Client: A phenylalanine stands out at this site, its ring lying against both helices of my minibinder. The target is an EthD domain-containing protein from Sphingomonadaceae.

Target sequence: MYKVMAFLARKPGISREEFRAYYEGQHAPLVGRLAPKMSAYRRNFLNFDEPFKRDDDQIGFDVVTEMEFEDRAACERWFNAFRDPAVFEQVAEDEKKFLDPTRVMVCAVEVEQSQ

Starting binder: SSEEIEEVTLDSLEEAQALFFFLLALMADEDMDDDEIDEIADMFEDRLGGDSEAFRAMKDSVKERRREEGKVVRAVRIVPTDDPDVYIVEVTYA

The two are predicted to dock like this:
């Protein structure tokens, strides 16, 4: 298993509800059409409601997206799909509709798990 | 091994995004040679309509980290600044 996580923030001026609705209704399906399948594609929308309410600026992201692949080669092939301008441009244009482009991080992760 | 962080300052969101996606294309790749890196960089740089000094410096740095240190891209982020016309792309090598 190879895992990558993306940390994304909503576009200024939209609510968390609007952000989630767009990501799930438009963006995630677009990614699924344009790029190879992943072993898992999970969007974890952060919950800031009581009792978990905190200062909004402390975290800086609204969603943590998990992308799991069978192995490193599968991950490589997935990201290589974005070398095609027809794929890259569609995804980048769609991100402008709901993401803050100045607050984004993608990183490979090493998973430790308890049983 | 130790992590190494590099930052590049840019004055265009389009340039920062192109650089971000270029670096993403390299995240899982341990075996890509210099010619392949150049080819991918050229594809993203062409989207910008011309030469990008920051883009060329970053691709040279990626090649150097691979050859001299055996380090590859492990994280990429765009970082906000106090100046709305200035962007930072940060890459982590390990």
């Amino acid at each position: 298993m190879y895992k990558v996580m993306a940390f994304l923030a909503r576009k200024p001026g939209i609510s968390r509800e609007e952000f989630r609705a767009y990501y799930e209704g438009q963006h995630a399906p677009l990614v699924g059409r344009l790029a190879p399948k992943m072993s898992a594609y999970r969007r974890n929308f952060l919950n800031f409601d009581e009792p978990f309410k905190r200062d909004d600026d402390q975290i800086g992201f609204d969603v943590v997206t998990e992308m799991e692949f069978e192995d490193r080669a599968a991950c490589e092939r997935w990201f290589n799909a974005f070398r095609d301008p027809a794929v890259f441009e569609q995804v980048a244009e769609d991100e402008k509709k709901f993401l803050d482009p100045t607050r984004v991080m993608v990183c490979a992760v090493e998973v430790e798990q308890s049983q | 091994s130790s992590e190494e962080i590099e930052e590049v300052t840019l004055d265009s969101l389009e340039e920062a995004q192109a650089l971000f996606f270029f670096l993403l294309a390299l995240m899982a790749d341990e075996d890509m040679d210099d010619d392949e890196i150049d080819e991918i960089a050229d594809m993203f740089e062409d989207r910008l309509g011309g030469d990008s000094e920051a883009f060329r410096a970053m691709k040279d740095s990626v090649k150097e980290r691979r050859r001299e240190e055996g380090k590859v891209v492990r994280a990429v982020r765009i970082v906000p600044t106090d100046d709305p016309d200035v962007y930072i792309v940060e890459v982590t090598y390990a």

Consultant: That is the target's Phe88. Nearby, your binder pairs a strand with the target's Val104 to Ala108 and sets an acidic loop beside its Arg72. Every structure and outcome here is computed, with no experiment to confirm it.

Client: The first round is Arg74Val, in the binder's second strand. How does it fare?

Consultant: It ranks higher and becomes the best design so far. Either residue forms a backbone hydrogen bond with the target's Ala108, so valine's preference for strands may be what helps. The binder's Asp29 also gains a hydrogen bond to the target's Asn80.

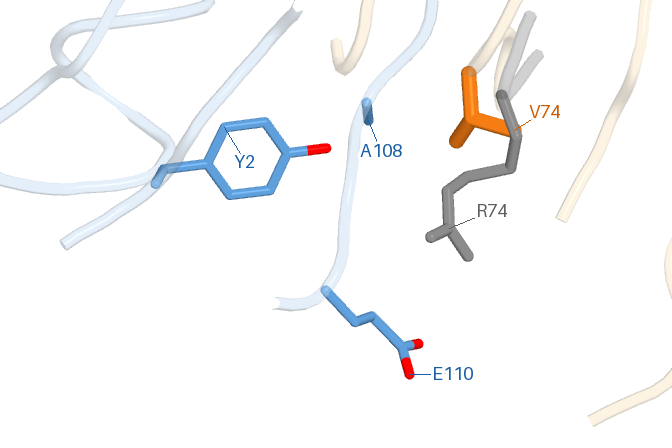
Arg74Val near the target's Tyr2, Ala108 and Glu110, with the old side chain gray, the new one orange and target residues blue. Dashes in these pictures mark polar contacts in a single prediction; the description keeps to bonds found in a majority of the models.

Client: With Val74 carried forward, what about Gln17Lys in the first helix and Ala75Trp in the second strand?

Consultant: The pair ranks far lower. Gln17 rests against the target's Pro101 and Ala75 against its Cys107, but after the replacements the complex cannot be reliably placed. Tryptophan may crowd the paired strands, though the lysine could also be responsible.

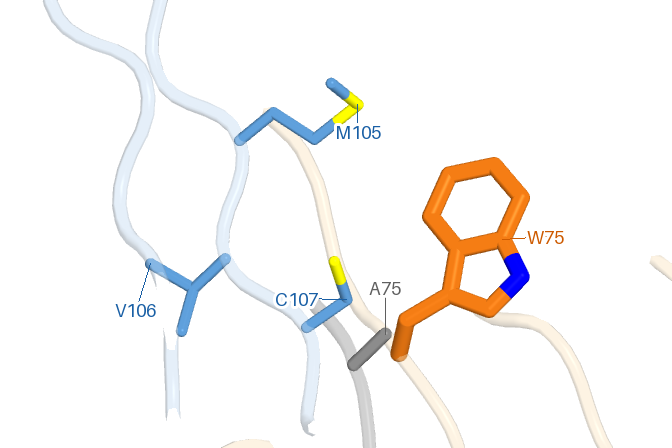
Ala75Trp with the target's Met105, Val106 and Cys107.

Client: And Arg47Met, in the second helix?

Consultant: That is predicted to bind worse. Methionine keeps arginine's contacts with the target's Pro85 and Phe88 but cannot form its salt bridge to Glu89, which plausibly costs something in this design.

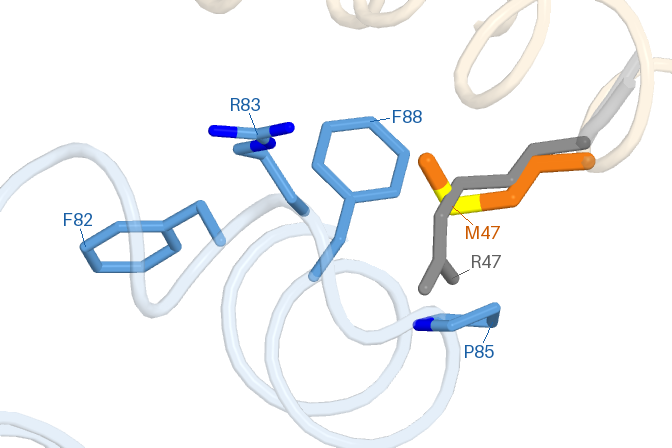
Arg47Met, with the old binder laid onto the new pose, near the target's Phe82, Arg83, Pro85 and Phe88.

Client: What does Phe21Val do in the first helix?

Consultant: It is predicted to be strongly deleterious. The ring spans the target's Phe88 and Ala92, whereas valine reaches only Phe88. A short, branched side chain probably leaves this hydrophobic patch underfilled, and it suits a helix less well.

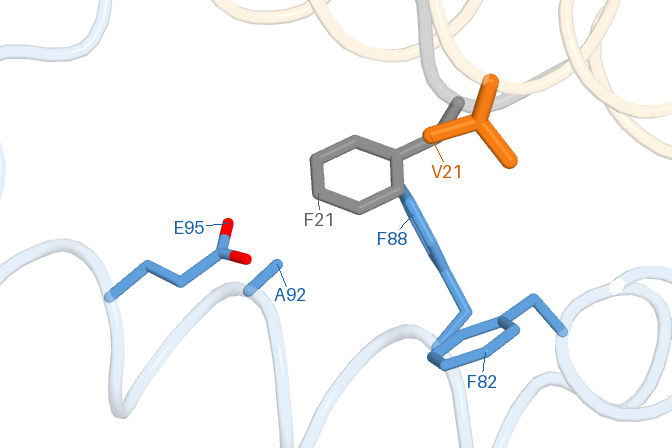
Phe21Val among the target's Phe82, Phe88, Ala92 and Glu95.

Client: Suppose we combine Glu30Asn in the loop with Arg77Phe in the second strand.

Consultant: By the model, that design is much less likely to bind. Glu30's salt bridge with the target's Arg72 gives way to a hydrogen bond, and its backbone bond to Glu76 disappears. Position 77 touches the target's Met105 either way. I suspect the lost charge, but this round cannot separate the replacements.

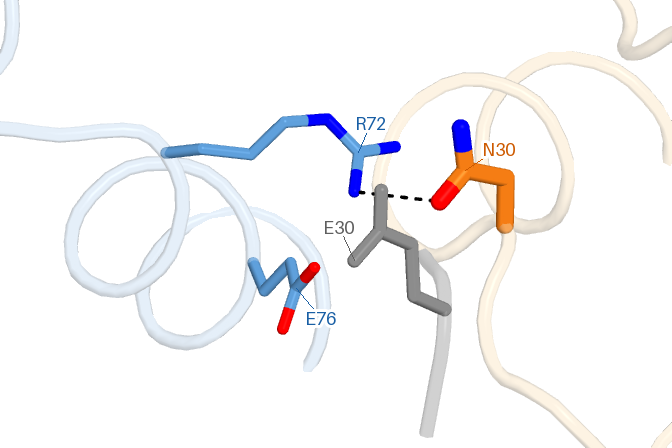
Glu30Asn beside the target's Arg72 and Glu76.

Client: How about Glu30Arg, with Glu36Asp in the second helix?

Consultant: These rank far lower. Arg30 puts a positive charge beside the target's Arg72, where glutamate offers attraction. The shorter Asp36 also gives up Glu36's salt bridge with the target's Arg83. Either loss could matter, and a new bridge from the binder's Glu14 to the target's Lys96 does not compensate.

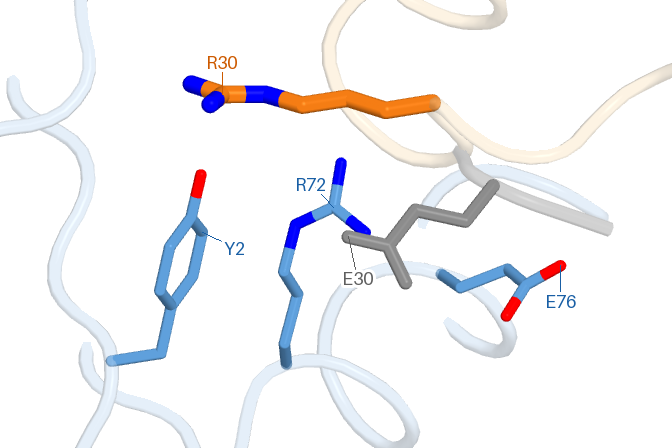
Glu30Arg near the target's Tyr2, Arg72 and Glu76.

Client: Next is Ile40Gln in the second helix, together with Val74Asn.

Consultant: The predicted binding is worse. Position 40 still meets the target's Arg83, and position 74 keeps its backbone bond to Ala108, so their contacts don't explain it. Both replacements make a hydrophobic residue polar, and asparagine is a poorer strand former than valine, which might unsettle the binder.

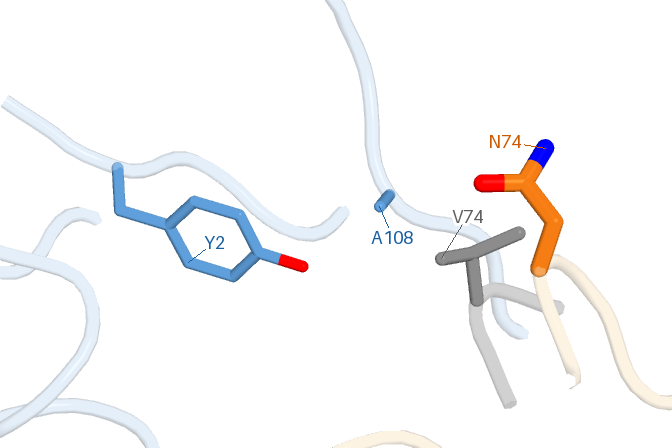
Val74Asn beside the target's Tyr2 and Ala108.

Client: What happens with Glu30Pro alone?

Consultant: It ranks lower. Proline still touches the target's Arg72, but the salt bridge and the backbone bond to Glu76 are gone. Proline lacks both a charge and an amide hydrogen, and it restricts the loop. Every replacement at this position so far removes the acid, which suggests that the charge pairing matters.

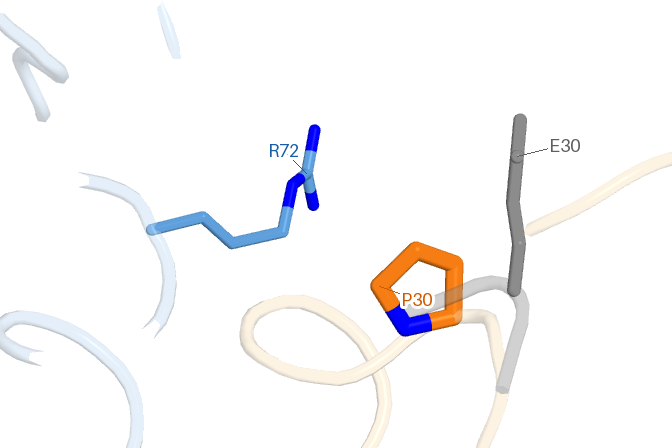
Glu30Pro, with the old binder laid onto the new pose, beside the target's Arg72.

Client: And Phe44Tyr in the second helix, plus Pro80Gln in the loop after the second strand?

Consultant: Together they are predicted to be neutral and are not kept. Tyrosine preserves the ring contact with the target's Phe88 and adds a hydrogen bond to the backbone of Phe82. Gln80 retains proline's contact with the target's Thr102 but loses Arg103. The effects may cancel, or both may be small.

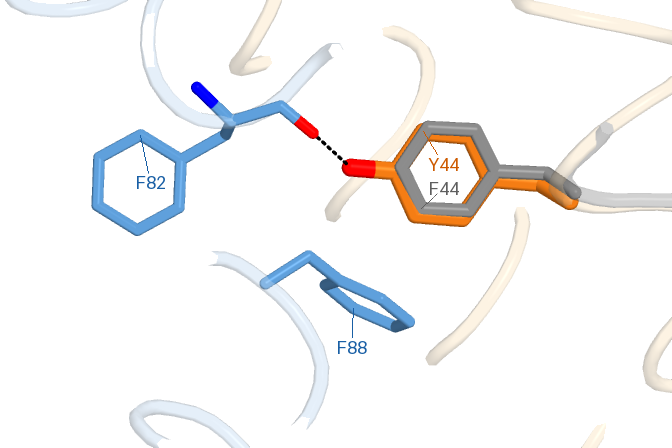
Phe44Tyr with the target's Phe82 and Phe88.

Client: What about Met27Trp, in the loop after the first helix?

Consultant: The model makes it far less likely to bind. Methionine lies against the target's Phe79, Val106 and Cys107. Tryptophan keeps the first two, drops Cys107, reaches Val4 and Ala108, and makes a backbone bond to Arg72. However, the binder's Asp29 and Glu30 lose their hydrogen bonds to the target's Asn80 and Glu76, so the rigid ring may be displacing the loop.

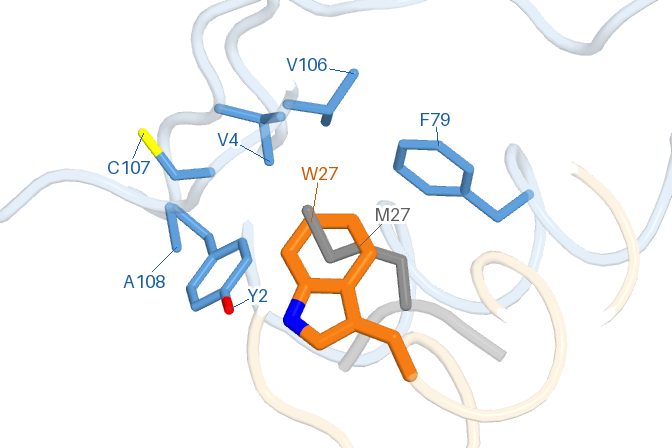
Met27Trp among the target's Tyr2, Val4, Phe79, Val106, Cys107 and Ala108.

Client: How does Val72Thr do, in the binder's second strand?

Consultant: It is predicted to be deleterious. Valine only grazes the target's Arg72, while threonine hydrogen bonds to it. The same Asp29 and Glu30 hydrogen bonds vanish, though, so the new bond perhaps comes at the loop's expense.

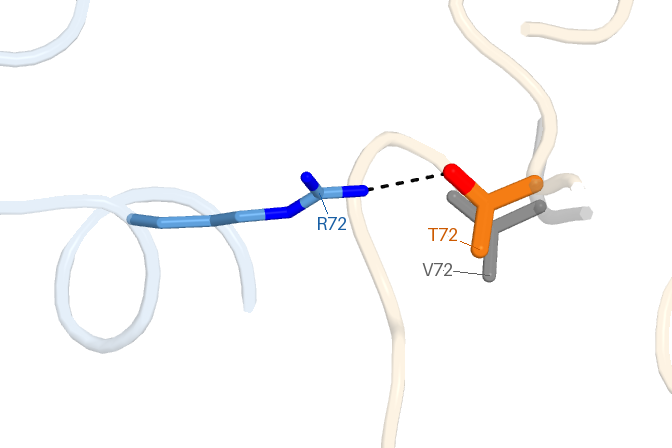
Val72Thr in the binder beside the target's Arg72.

Client: And Ala25Val, in the first helix?

Consultant: It ranks about the same and is set aside. Alanine touches the target's Arg83, and valine adds Phe82. Meanwhile the binder's Met27 loses the target's Phe79, and its Ala28 loses Tyr2. There seems to be room for valine, but no net benefit.

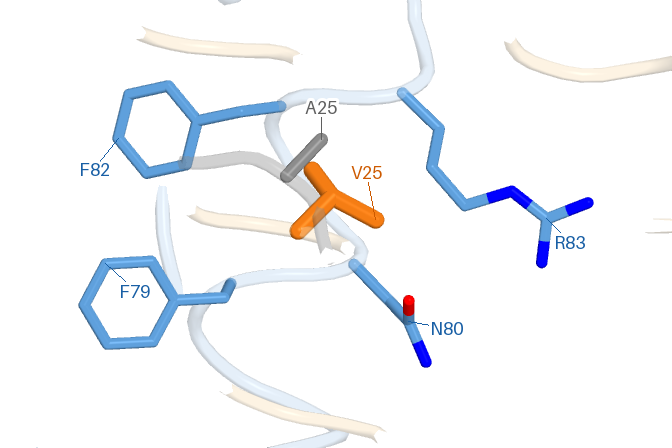
Ala25Val near the target's Phe79, Asn80, Phe82 and Arg83.

Client: What of Met32Ala in the loop, with Ile78Met in the second strand?

Consultant: This pair is predicted to bind better, making it the best design so far. Met32 lies against the target's Asn80 and Arg83, while alanine just brushes Arg83. Met78 keeps the target's Thr102 and the backbone bond to Val104, but loses isoleucine's packing against Val104.

Elsewhere, the binder's Asp29 trades its bond to Asn80 for a salt bridge with Arg83, and its Ala25 gains Phe82 and a backbone bond to Arg83. Trimming position 32 may let that arginine settle in, though neither replacement can be credited alone.

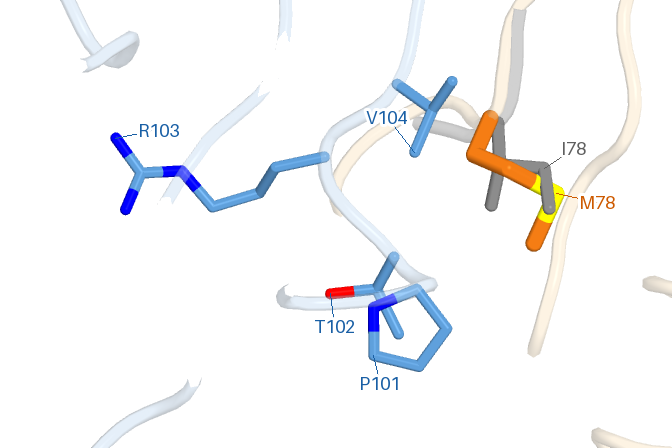
Ile78Met near the target's Pro101, Thr102, Arg103 and Val104.

Client: Keeping both, what follows from Met43Glu and Arg47Met in the second helix?

Consultant: The ranking is essentially unchanged, so they are not adopted. Glu43 exchanges methionine's packing against the target's Arg83 and Pro85 for a salt bridge with Arg83. Met47 loses the bridge to Glu89 but contacts Arg83, Pro85 and Phe88. Since Arg47Met alone ranks lower, one bridge may offset the other, although the underlying design also differs now.

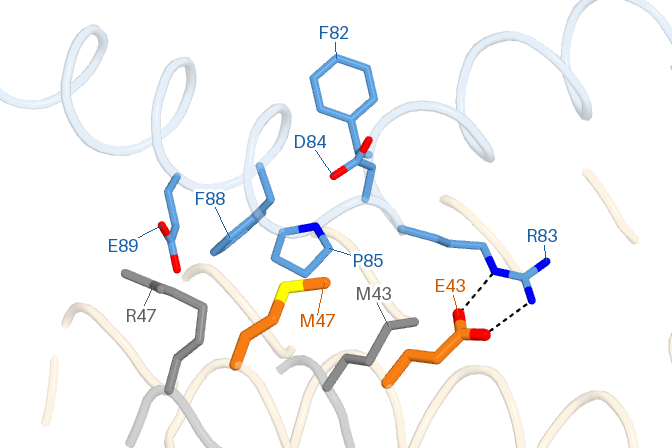
Met43Glu and Arg47Met near the target's Phe82, Arg83, Asp84, Pro85, Phe88 and Glu89.

Client: And Met43Ala by itself?

Consultant: It is predicted to be neutral, and methionine stays. Alanine loses the target's Arg83 and scarcely reaches Pro85, while the binder's Glu30 and Asp31 gain backbone bonds to the target's Glu76. Methionine's packing here appears dispensable.

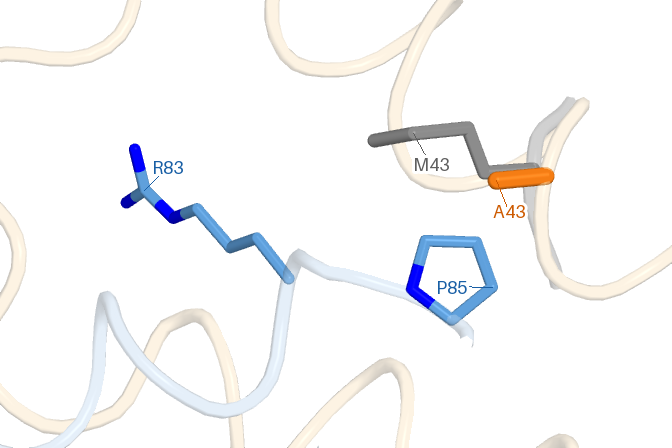
Met43Ala beside the target's Arg83 and Pro85.

Client: What does Phe21Met do?

Consultant: It ranks lower. In this design the ring touches the target's Phe82 and Ala92, whereas methionine touches Phe82 and Phe88. The binder's Ala25 also loses Phe82, and its Ala28 loses a backbone bond to Arg72. Like valine, methionine misses Ala92, which suggests that a broad ring fills this patch better.

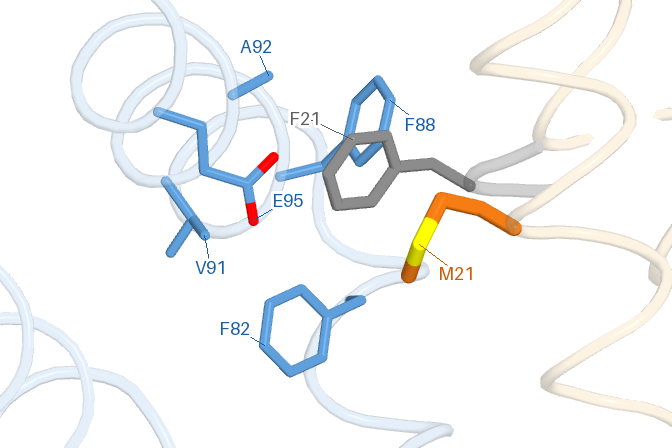
Phe21Met among the target's Phe82, Phe88, Val91, Ala92 and Glu95.

Client: Which design is best overall?

Consultant: The one carrying Arg74Val, Met32Ala and Ile78Met. It ranks higher than the start, and its interface is confidently predicted.

Final binder: SSEEIEEVTLDSLEEAQALFFFLLALMADEDADDDEIDEIADMFEDRLGGDSEAFRAMKDSVKERRREEGKVVVAVRMVPTDDPDVYIVEVTYA

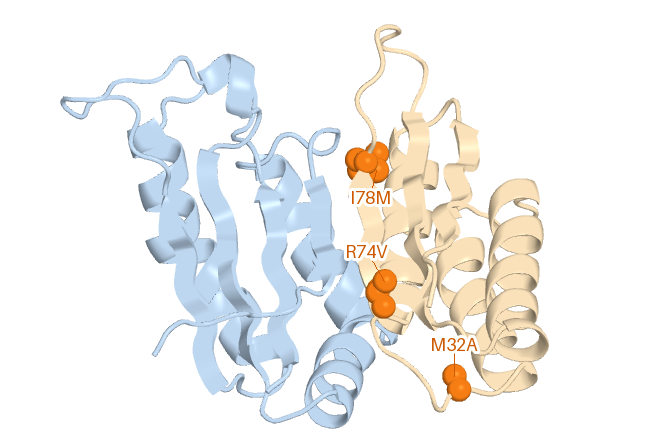
The whole final complex, with the target pale blue, the binder pale orange and side chains that differ from the start as orange spheres.

Client: So what does this target want from a binder?

Consultant: The predictions favor a strand whose positions 74, 76 and 78 pair with the backbone of the target's Ala108, Val106 and Val104, with valine preferred over arginine at 74. They favor hydrophobic cover beside it: the binder's Phe21 against the target's Phe82 and Ala92, and a flexible Met27 against Phe79 and Val106. The binder's Leu24 shares that surface, though it is never varied, and an aromatic ring at 44 covers Phe88.

Around this core, the predictions favor complementary charges: the binder's Glu30 with the target's Arg72, Arg47 with Glu89, and possibly Asp29 with Arg83. Ala32 and Met78 are supported only as a pair, while positions 25 and 43 tolerate some change.

They argue against giving up the ring at 21, putting tryptophan at 27, removing the acid at 30 or placing threonine at 72. Tryptophan at 75 and polar residues at 40 and 74 are also suspect, though each appears only alongside another replacement.